Interviewer: The target is a DUF6455 domain-containing protein from Rhodovulum: MSGQSKYDEHTELVEKMAAVLGVDLTEEAMAGNWTPEDMQATVSRCLGCTDPAHCKGWLEDQQEDAAHAPGYCRNKDLLEAMRTRLVSA

The starting nanobody, numbered sequentially along its chain, is: QVQLVESGGGLVQAGDSLRLSCAASGLTFRLLREGWFRQAPGREREFVASISVDGNPRYGTDSVKGRFAISRDNAKNTMYLQMNSLKPEDTAVYYCAATLRDSYGYLSVYWGQGTQVTVSS

Predicted starting complex, target first:
Amino acid sequence: MSGQSKYDEHTELVEKMAAVLGVDLTEEAMAGNWTPEDMQATVSRCLGCTDPAHCKGWLEDQQEDAAHAPGYCRNKDLLEAMRTRLVSA
Amino acid sequence: QVQLVESGGGLVQAGDSLRLSCAASGLTFRLLREGWFRQAPGREREFVASISVDGNPRYGTDSVKGRFAISRDNAKNTMYLQMNSLKPEDTAVYYCAATLRDSYGYLSVYWGQGTQVTVSS
Repeated sequence: MSGQSKYDEHTELVEKMAAVLGVDLTEEAMAGNWTPEDMQATVSRCLGCTDPAHCKGWLEDQQEDAAHAPGYCRNKDLLEAMRTRLVSA
Repeated sequence: QVQLVESGGGLVQAGDSLRLSCAASGLTFRLLREGWFRQAPGREREFVASISVDGNPRYGTDSVKGRFAISRDNAKNTMYLQMNSLKPEDTAVYYCAATLRDSYGYLSVYWGQGTQVTVSS
């Protein structure tokens, strides 16, 4: 797998994880709350994931707005904090 | 190069309707979401509405609820904002924006030049 394909795969995982938590990263980018640097850092953390196979299966099974990411998700704290701010606004 | 061109602004009276259009061209990256923002003089830019490529809309504050409707014509790469029951408080420059994902996974935001909407009482 080329570095580009692996990066692209994890970008999609990051976007899907955020969406399951009620965070639309594309809308946050439009609002000025999500920068290219934020995306790069977040995808880089996701590339270090210890259980990407479970993550993919978990994301496929989610049909509802989840309050929490799986415990192994390296972006759990970030994404849940973004969710909390959006729900409280 | 990506270009967003707004149209449909103008001077109207309170209670009137307007439809804004945002035509997109040069989409060399994957389009993910488009939206409308507005800015009145001396005020911060305000989110109005957005729509995903899948057609899922979101709306800003209570001021636009039930009065504005966002839609997208995928065949024309054009997004619309239908604004009904306009109030003087809706007076602003309206900007369209689009979020695209490039081949490195970055989200890039592109903006139109804006169209003036003025609502007189």

Designer: All structures and binding effects here are computed predictions, not measurements.

Interviewer: The first trial is L32K/T99V/Y106F/S108W. Binder L32 and T99 rest on target T26, with T99 hydrogen-bonding to its backbone. Y106 lies against target P36 and Q40, and S108 has no steady partner. What happens?

Designer: Predicted affinity rises, and this becomes the parent sequence. K32 keeps the T26 contact, while V99 loses the hydrogen bond but touches both T26 and target M30. F106 shifts to target Y7 and M39, W108 covers P36, and binder Y104 now meets target Q4. Extra nonpolar contact probably helps, though no single replacement can take the credit.

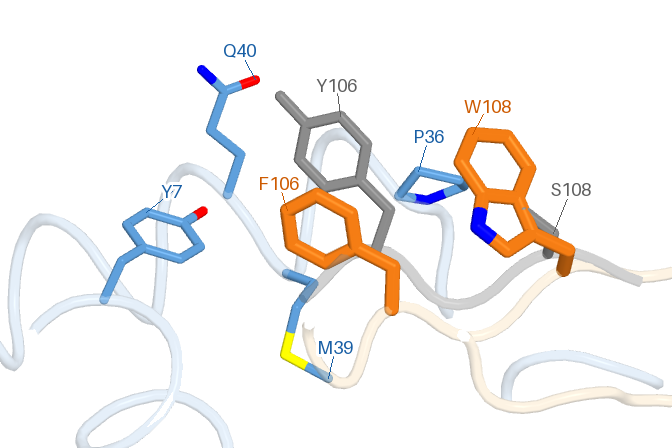
Y106F/S108W near target Y7, P36, M39 and Q40, with old side chains gray, new ones orange and target residues blue. Each close-up shows one of several predicted models, with close polar atoms joined by dashes; the text follows the consensus of the predictions, so the two can differ.

Interviewer: What about Y104E/L107E/V109I? Y104 touches target Q4, L107 sits on target L25, T26 and A29, and V109 shares A29.

Designer: It is predicted to bind far worse, with no reliable pose. Putting a charge where leucine covers a largely nonpolar patch is a plausible cause.

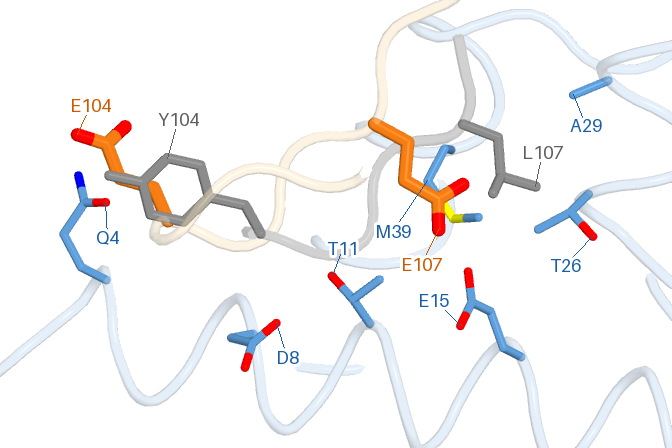
L107E and Y104E with target Q4, D8, T26 and A29.

Interviewer: Next is R33H/S103H/G105T. R33, in CDR1, forms salt bridges with target D24 and E27, hydrogen-bonds to T26 and leans on M30. S103 grazes target D8, and G105 grazes T11, E15 and M39.

Designer: Predicted affinity falls sharply, and the binder's placement becomes uncertain. Histidine is shorter than arginine and mostly neutral, so it probably cannot bridge both acids. The other replacements may contribute.

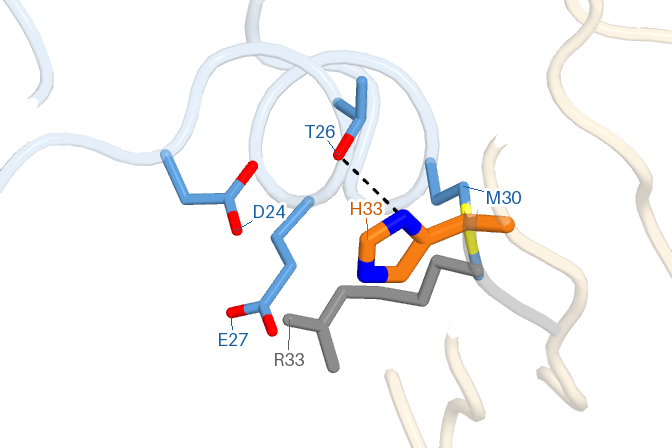
R33H beside target D24, T26, E27 and M30.

Interviewer: And K32H alone, where the lysine rests on target T26?

Designer: That is far inferior by the score and leaves no dependable pose. Leucine and lysine both fit here, so a rigid ring may be the difficulty, but one contact hardly explains so large a drop.

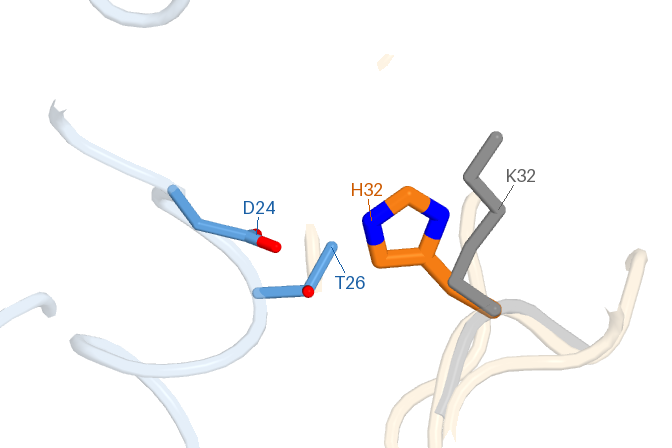
K32H, overlaid on the parent's pose, near target D24 and T26.

Interviewer: Binder G35 only brushes target M30. How does G35V fare?

Designer: It is predicted to weaken binding greatly, and no clear arrangement emerges. Glycine may leave room for M30 that a branched side chain would fill.

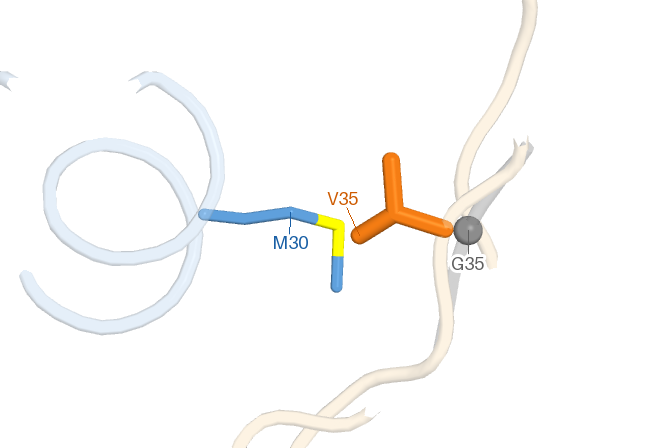
G35V, overlaid on the parent's pose, beside target M30.

Interviewer: What does L107I do to the CDR3 leucine lying on target L25, T26 and A29?

Designer: Predicted affinity falls, and the pose is uncertain. Isoleucine is just as nonpolar but branches closer to the backbone, which suggests that shape matters here.

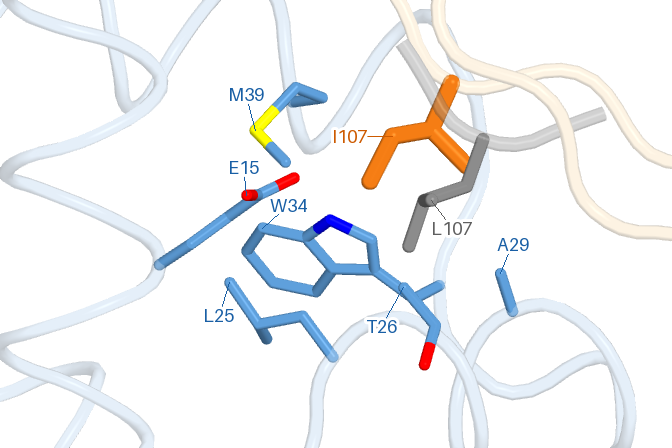
L107I among target L25, T26, A29 and M39.

Interviewer: Then comes E34M, at a CDR1 residue that scarcely reaches target M30.

Designer: This is predicted to bind better and is carried forward. The methionine touches M30 just as lightly, so contacts do not explain the gain. Removing a negative charge near an acidic target might help, as might better packing within the nanobody.

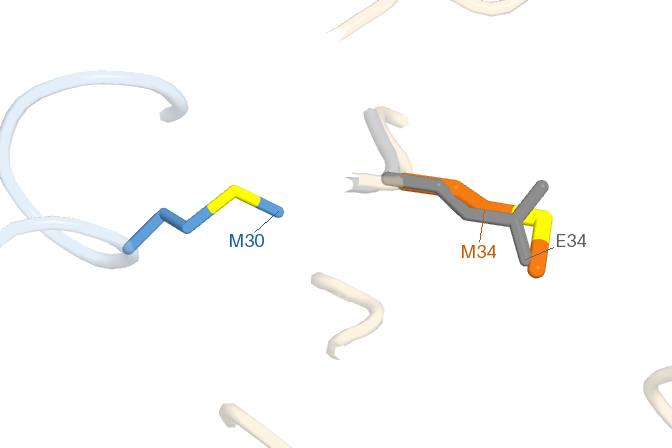
E34M next to target M30.

Interviewer: Consider F29S/V99L/R101I/W108E. F29 has no steady partner, V99 touches target T26 and M30, and W108 covers P36. R101 pairs with target D8 and E15 and hydrogen-bonds to T11.

Designer: The variant is far inferior by the score, without a trustworthy pose. Isoleucine cannot make arginine's salt bridges, and glutamate is a poor cover for proline, so there are several likely causes.

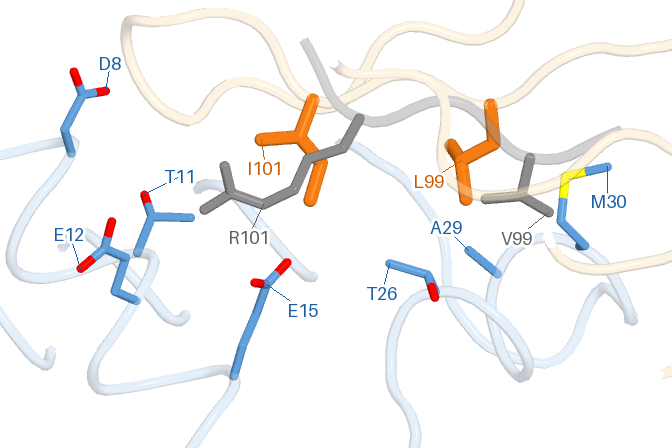
R101I and V99L with target D8, T11, E15, T26 and M30.

Interviewer: What if R33P is the only replacement, at the arginine bridging target D24 and E27?

Designer: Predicted affinity falls steeply, and the complex has no settled geometry. Proline removes the charge and the reach, but it can also distort the backbone, so this is not purely a test of the salt bridges.

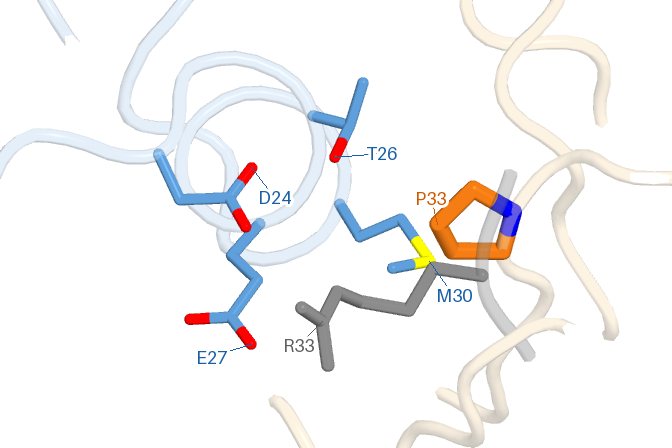
R33P near target D24, T26, E27 and M30.

Interviewer: Now Y104G/F106G/L107F. Y104 touches target Q4 and bonds to T11 through its backbone. F106 contacts target Y7, M39 and Q40, and L107 covers L25, T26 and A29.

Designer: Predicted affinity is about level, so the parent sequence stays. G106 barely reaches P36 and M39, but F107 keeps leucine's partners and adds target E15 and M39. The backbones of binder G104 and S103 bond to Y7 and Q4 respectively, while R101 loses its bond to T11. These gains may offset the two lost rings.

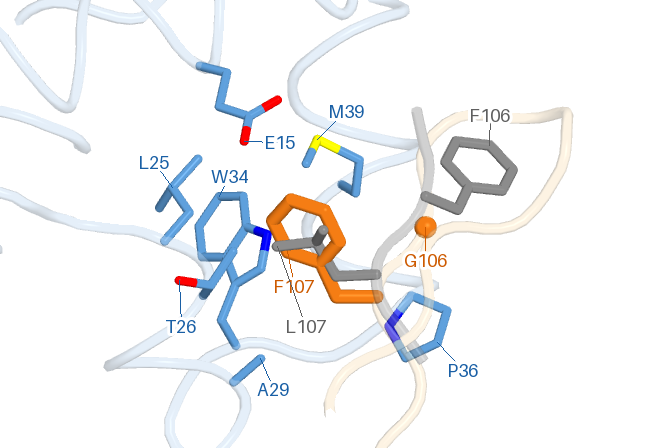
L107F and F106G with target E15, L25, A29, P36 and M39.

Interviewer: How about R33L/G105W/L107N? R33 holds target D24 and E27, G105 skims D8, T11, E15 and M39, and L107 sits on the L25 patch.

Designer: It is predicted to bind much worse and cannot be placed reliably. Lost charge at 33, crowding at 105 and a polar group at 107 could each be responsible.

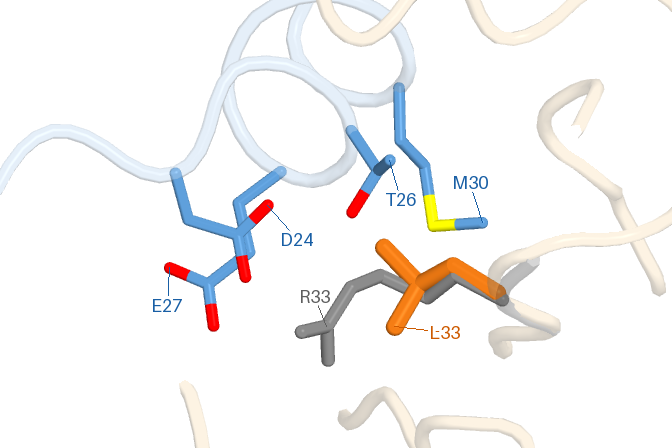
R33L, overlaid on the parent's pose, with target D24, T26, E27 and M30.

Interviewer: Y104F removes a hydroxyl from the residue that touches target Q4 and bonds through its backbone to T11. What follows?

Designer: It is predicted to weaken binding. F104 still meets Q4, but both its backbone and binder R101 lose their bonds to T11. A large, wholly nonpolar ring may sit poorly in these polar surroundings and shift the loop.

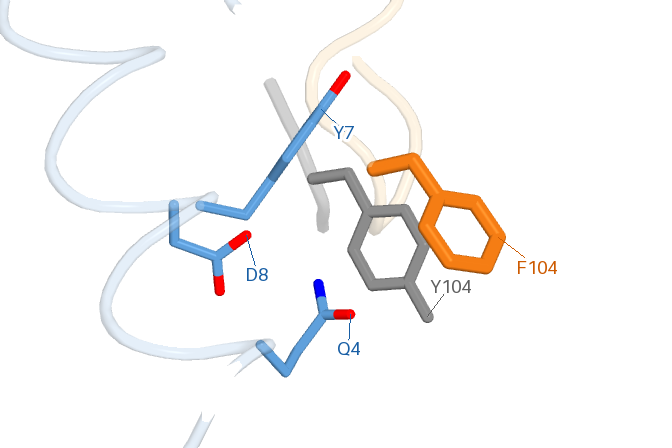
Y104F beside target Q4, Y7 and D8.

Interviewer: Take R33M/V99I/R101T/G105N. R33 pairs with target D24 and E27, and R101 with D8 and E15. V99 touches T26 and M30, while G105 lies lightly against the helix carrying E15.

Designer: Predicted affinity falls a long way, with no convincing pose. Neutralizing both arginines probably removes anchors at two separate acidic sites, although the other replacements cannot be cleared.

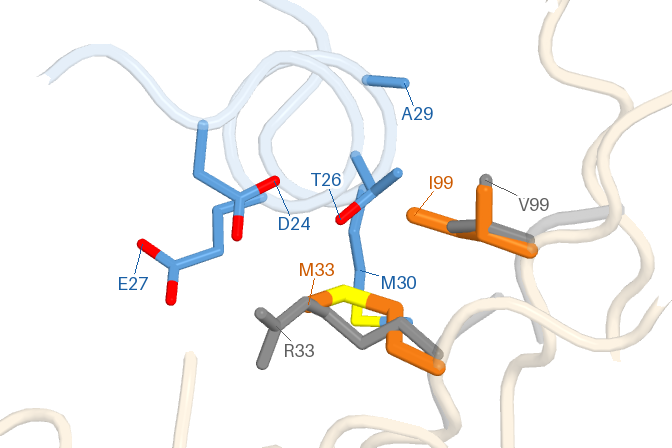
R33M and V99I, overlaid on the parent's pose, with target D24, T26, E27 and M30.

Interviewer: And G35T/S50R/R101Y/F106V? G35 and S50 both graze target M30, R101 bridges D8 and E15, and F106 contacts Y7, M39 and Q40.

Designer: This is far inferior by the score, and its binding mode is unresolved. Larger residues may crowd M30, tyrosine lacks arginine's charge, and valine covers less surface than phenylalanine. Their effects cannot be separated.

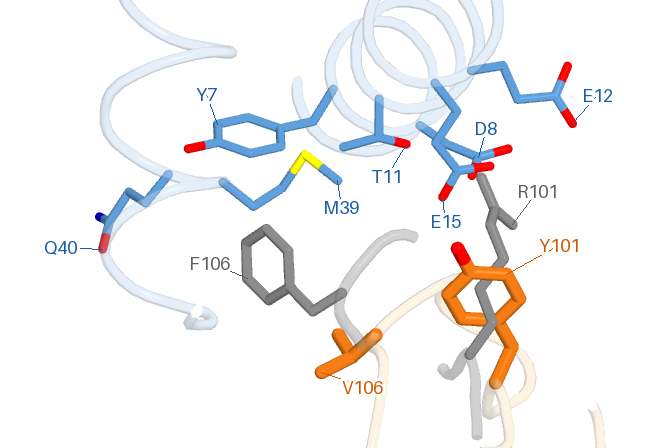
R101Y and F106V, overlaid on the parent's pose, with target Y7, D8, E15, M39 and Q40.

Interviewer: What of F29D/N56T/Y104H? Neither F29 nor N56 has a steady partner, and Y104 meets target Q4 and T11.

Designer: Predicted affinity rises, giving a new parent sequence. H104 hydrogen-bonds to target Q4 and D8, although binder F106 loses contact with Y7. D29 and T56 still make no steady contact. Histidine's polar ring is the most visible explanation, but the other two could act indirectly.

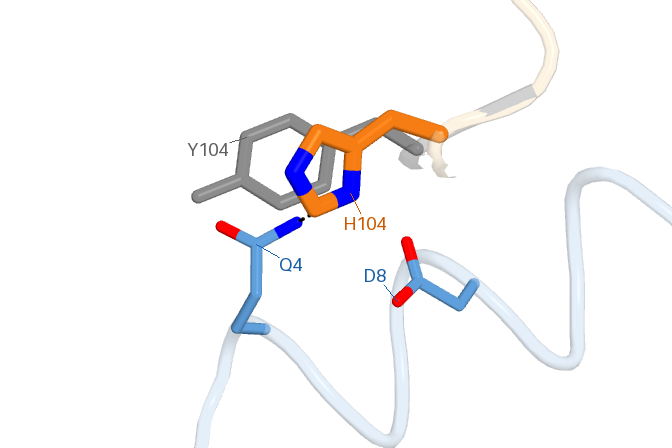
Y104H with target Q4 and D8.

Interviewer: G105 now just brushes target E15 and M39. What does G105K give?

Designer: It is predicted to bind worse. The lysine rests on target T11 without forming a salt bridge, and binder K32 loses its T26 contact. Added bulk may nudge the binder out of position.

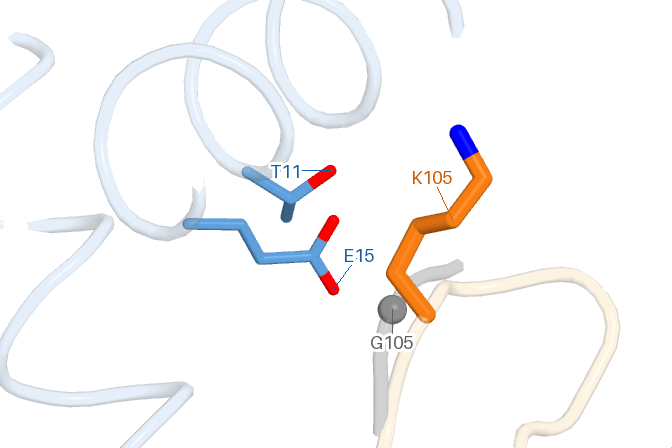
G105K near target T11 and E15.

Interviewer: Next, R33Y/R58N/W108Y. R33 pairs with target D24 and E27, R58 in CDR2 also pairs with E27, and W108 covers P36.

Designer: Together they are predicted to weaken binding severely, leaving the pose in doubt. E27 is deprived of both positive partners, which seems the likeliest cause, though the smaller ring at 108 may also matter.

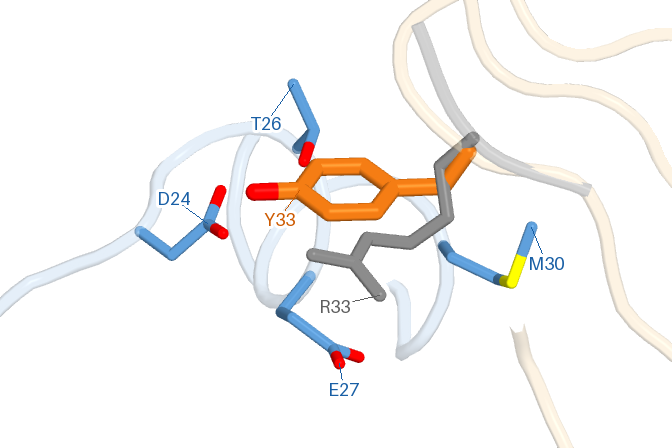
R33Y, overlaid on the parent's pose, beside target D24, T26, E27 and M30.

Interviewer: What about H104R, where the histidine hydrogen-bonds to target Q4 and D8?

Designer: It is superior by the score and is kept. Histidine's bonds disappear, and the R104 backbone bonds to target Y7. Positive charge may suit this acidic region, but no salt bridge appears, so the contacts leave the gain partly unexplained.

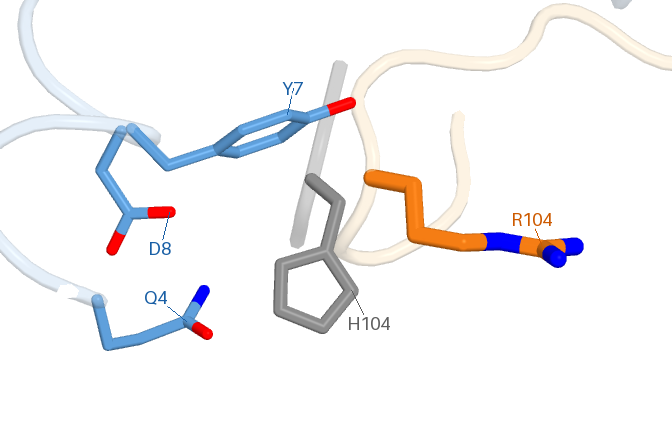
H104R with target Q4, Y7 and D8.

Interviewer: Which design comes out best overall?

Designer: The one carrying F29D/L32K/E34M/N56T/T99V/Y104R/Y106F/S108W. It has a confidently modeled interface and is predicted to bind far better than the start.

Its sequence is: QVQLVESGGGLVQAGDSLRLSCAASGLTDRLKRMGWFRQAPGREREFVASISVDGTPRYGTDSVKGRFAISRDNAKNTMYLQMNSLKPEDTAVYYCAAVLRDSRGFLWVYWGQGTQVTVSS

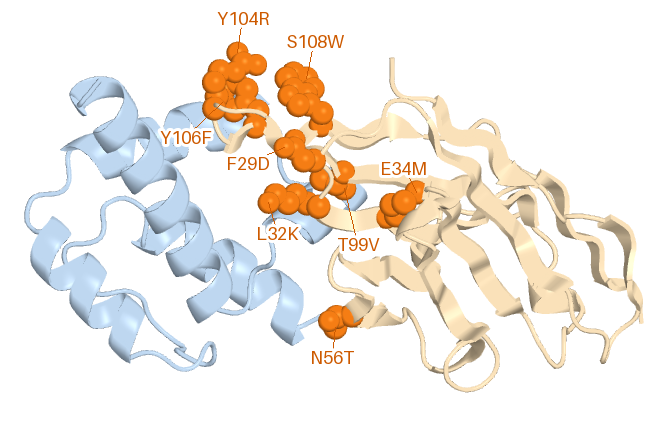
The final complex, with the target pale blue, the binder pale orange and side chains that differ from the start as orange spheres.

Interviewer: So what does this target want from a binder?

Designer: The predictions favor arginines facing its acids: binder R33 on target D24 and E27, R58 on E27, and R101 on E15. They also favor nonpolar cover, with binder F37, A97, V99 and V109 around target M30, L107 on L25, T26 and A29, and the rings of F106 and W108 at P36. Phenylalanine at 107 is tolerated alongside glycines at 104 and 106.

Elsewhere on the binder, they favor methionine over glutamate at 34, arginine at 104, and glycine at 35 and 105. They argue against histidine at 32, phenylalanine at 104 and isoleucine at 107. Polar residues at 107 and the loss of R33 or R101 also look costly, though most of that evidence comes from combined replacements.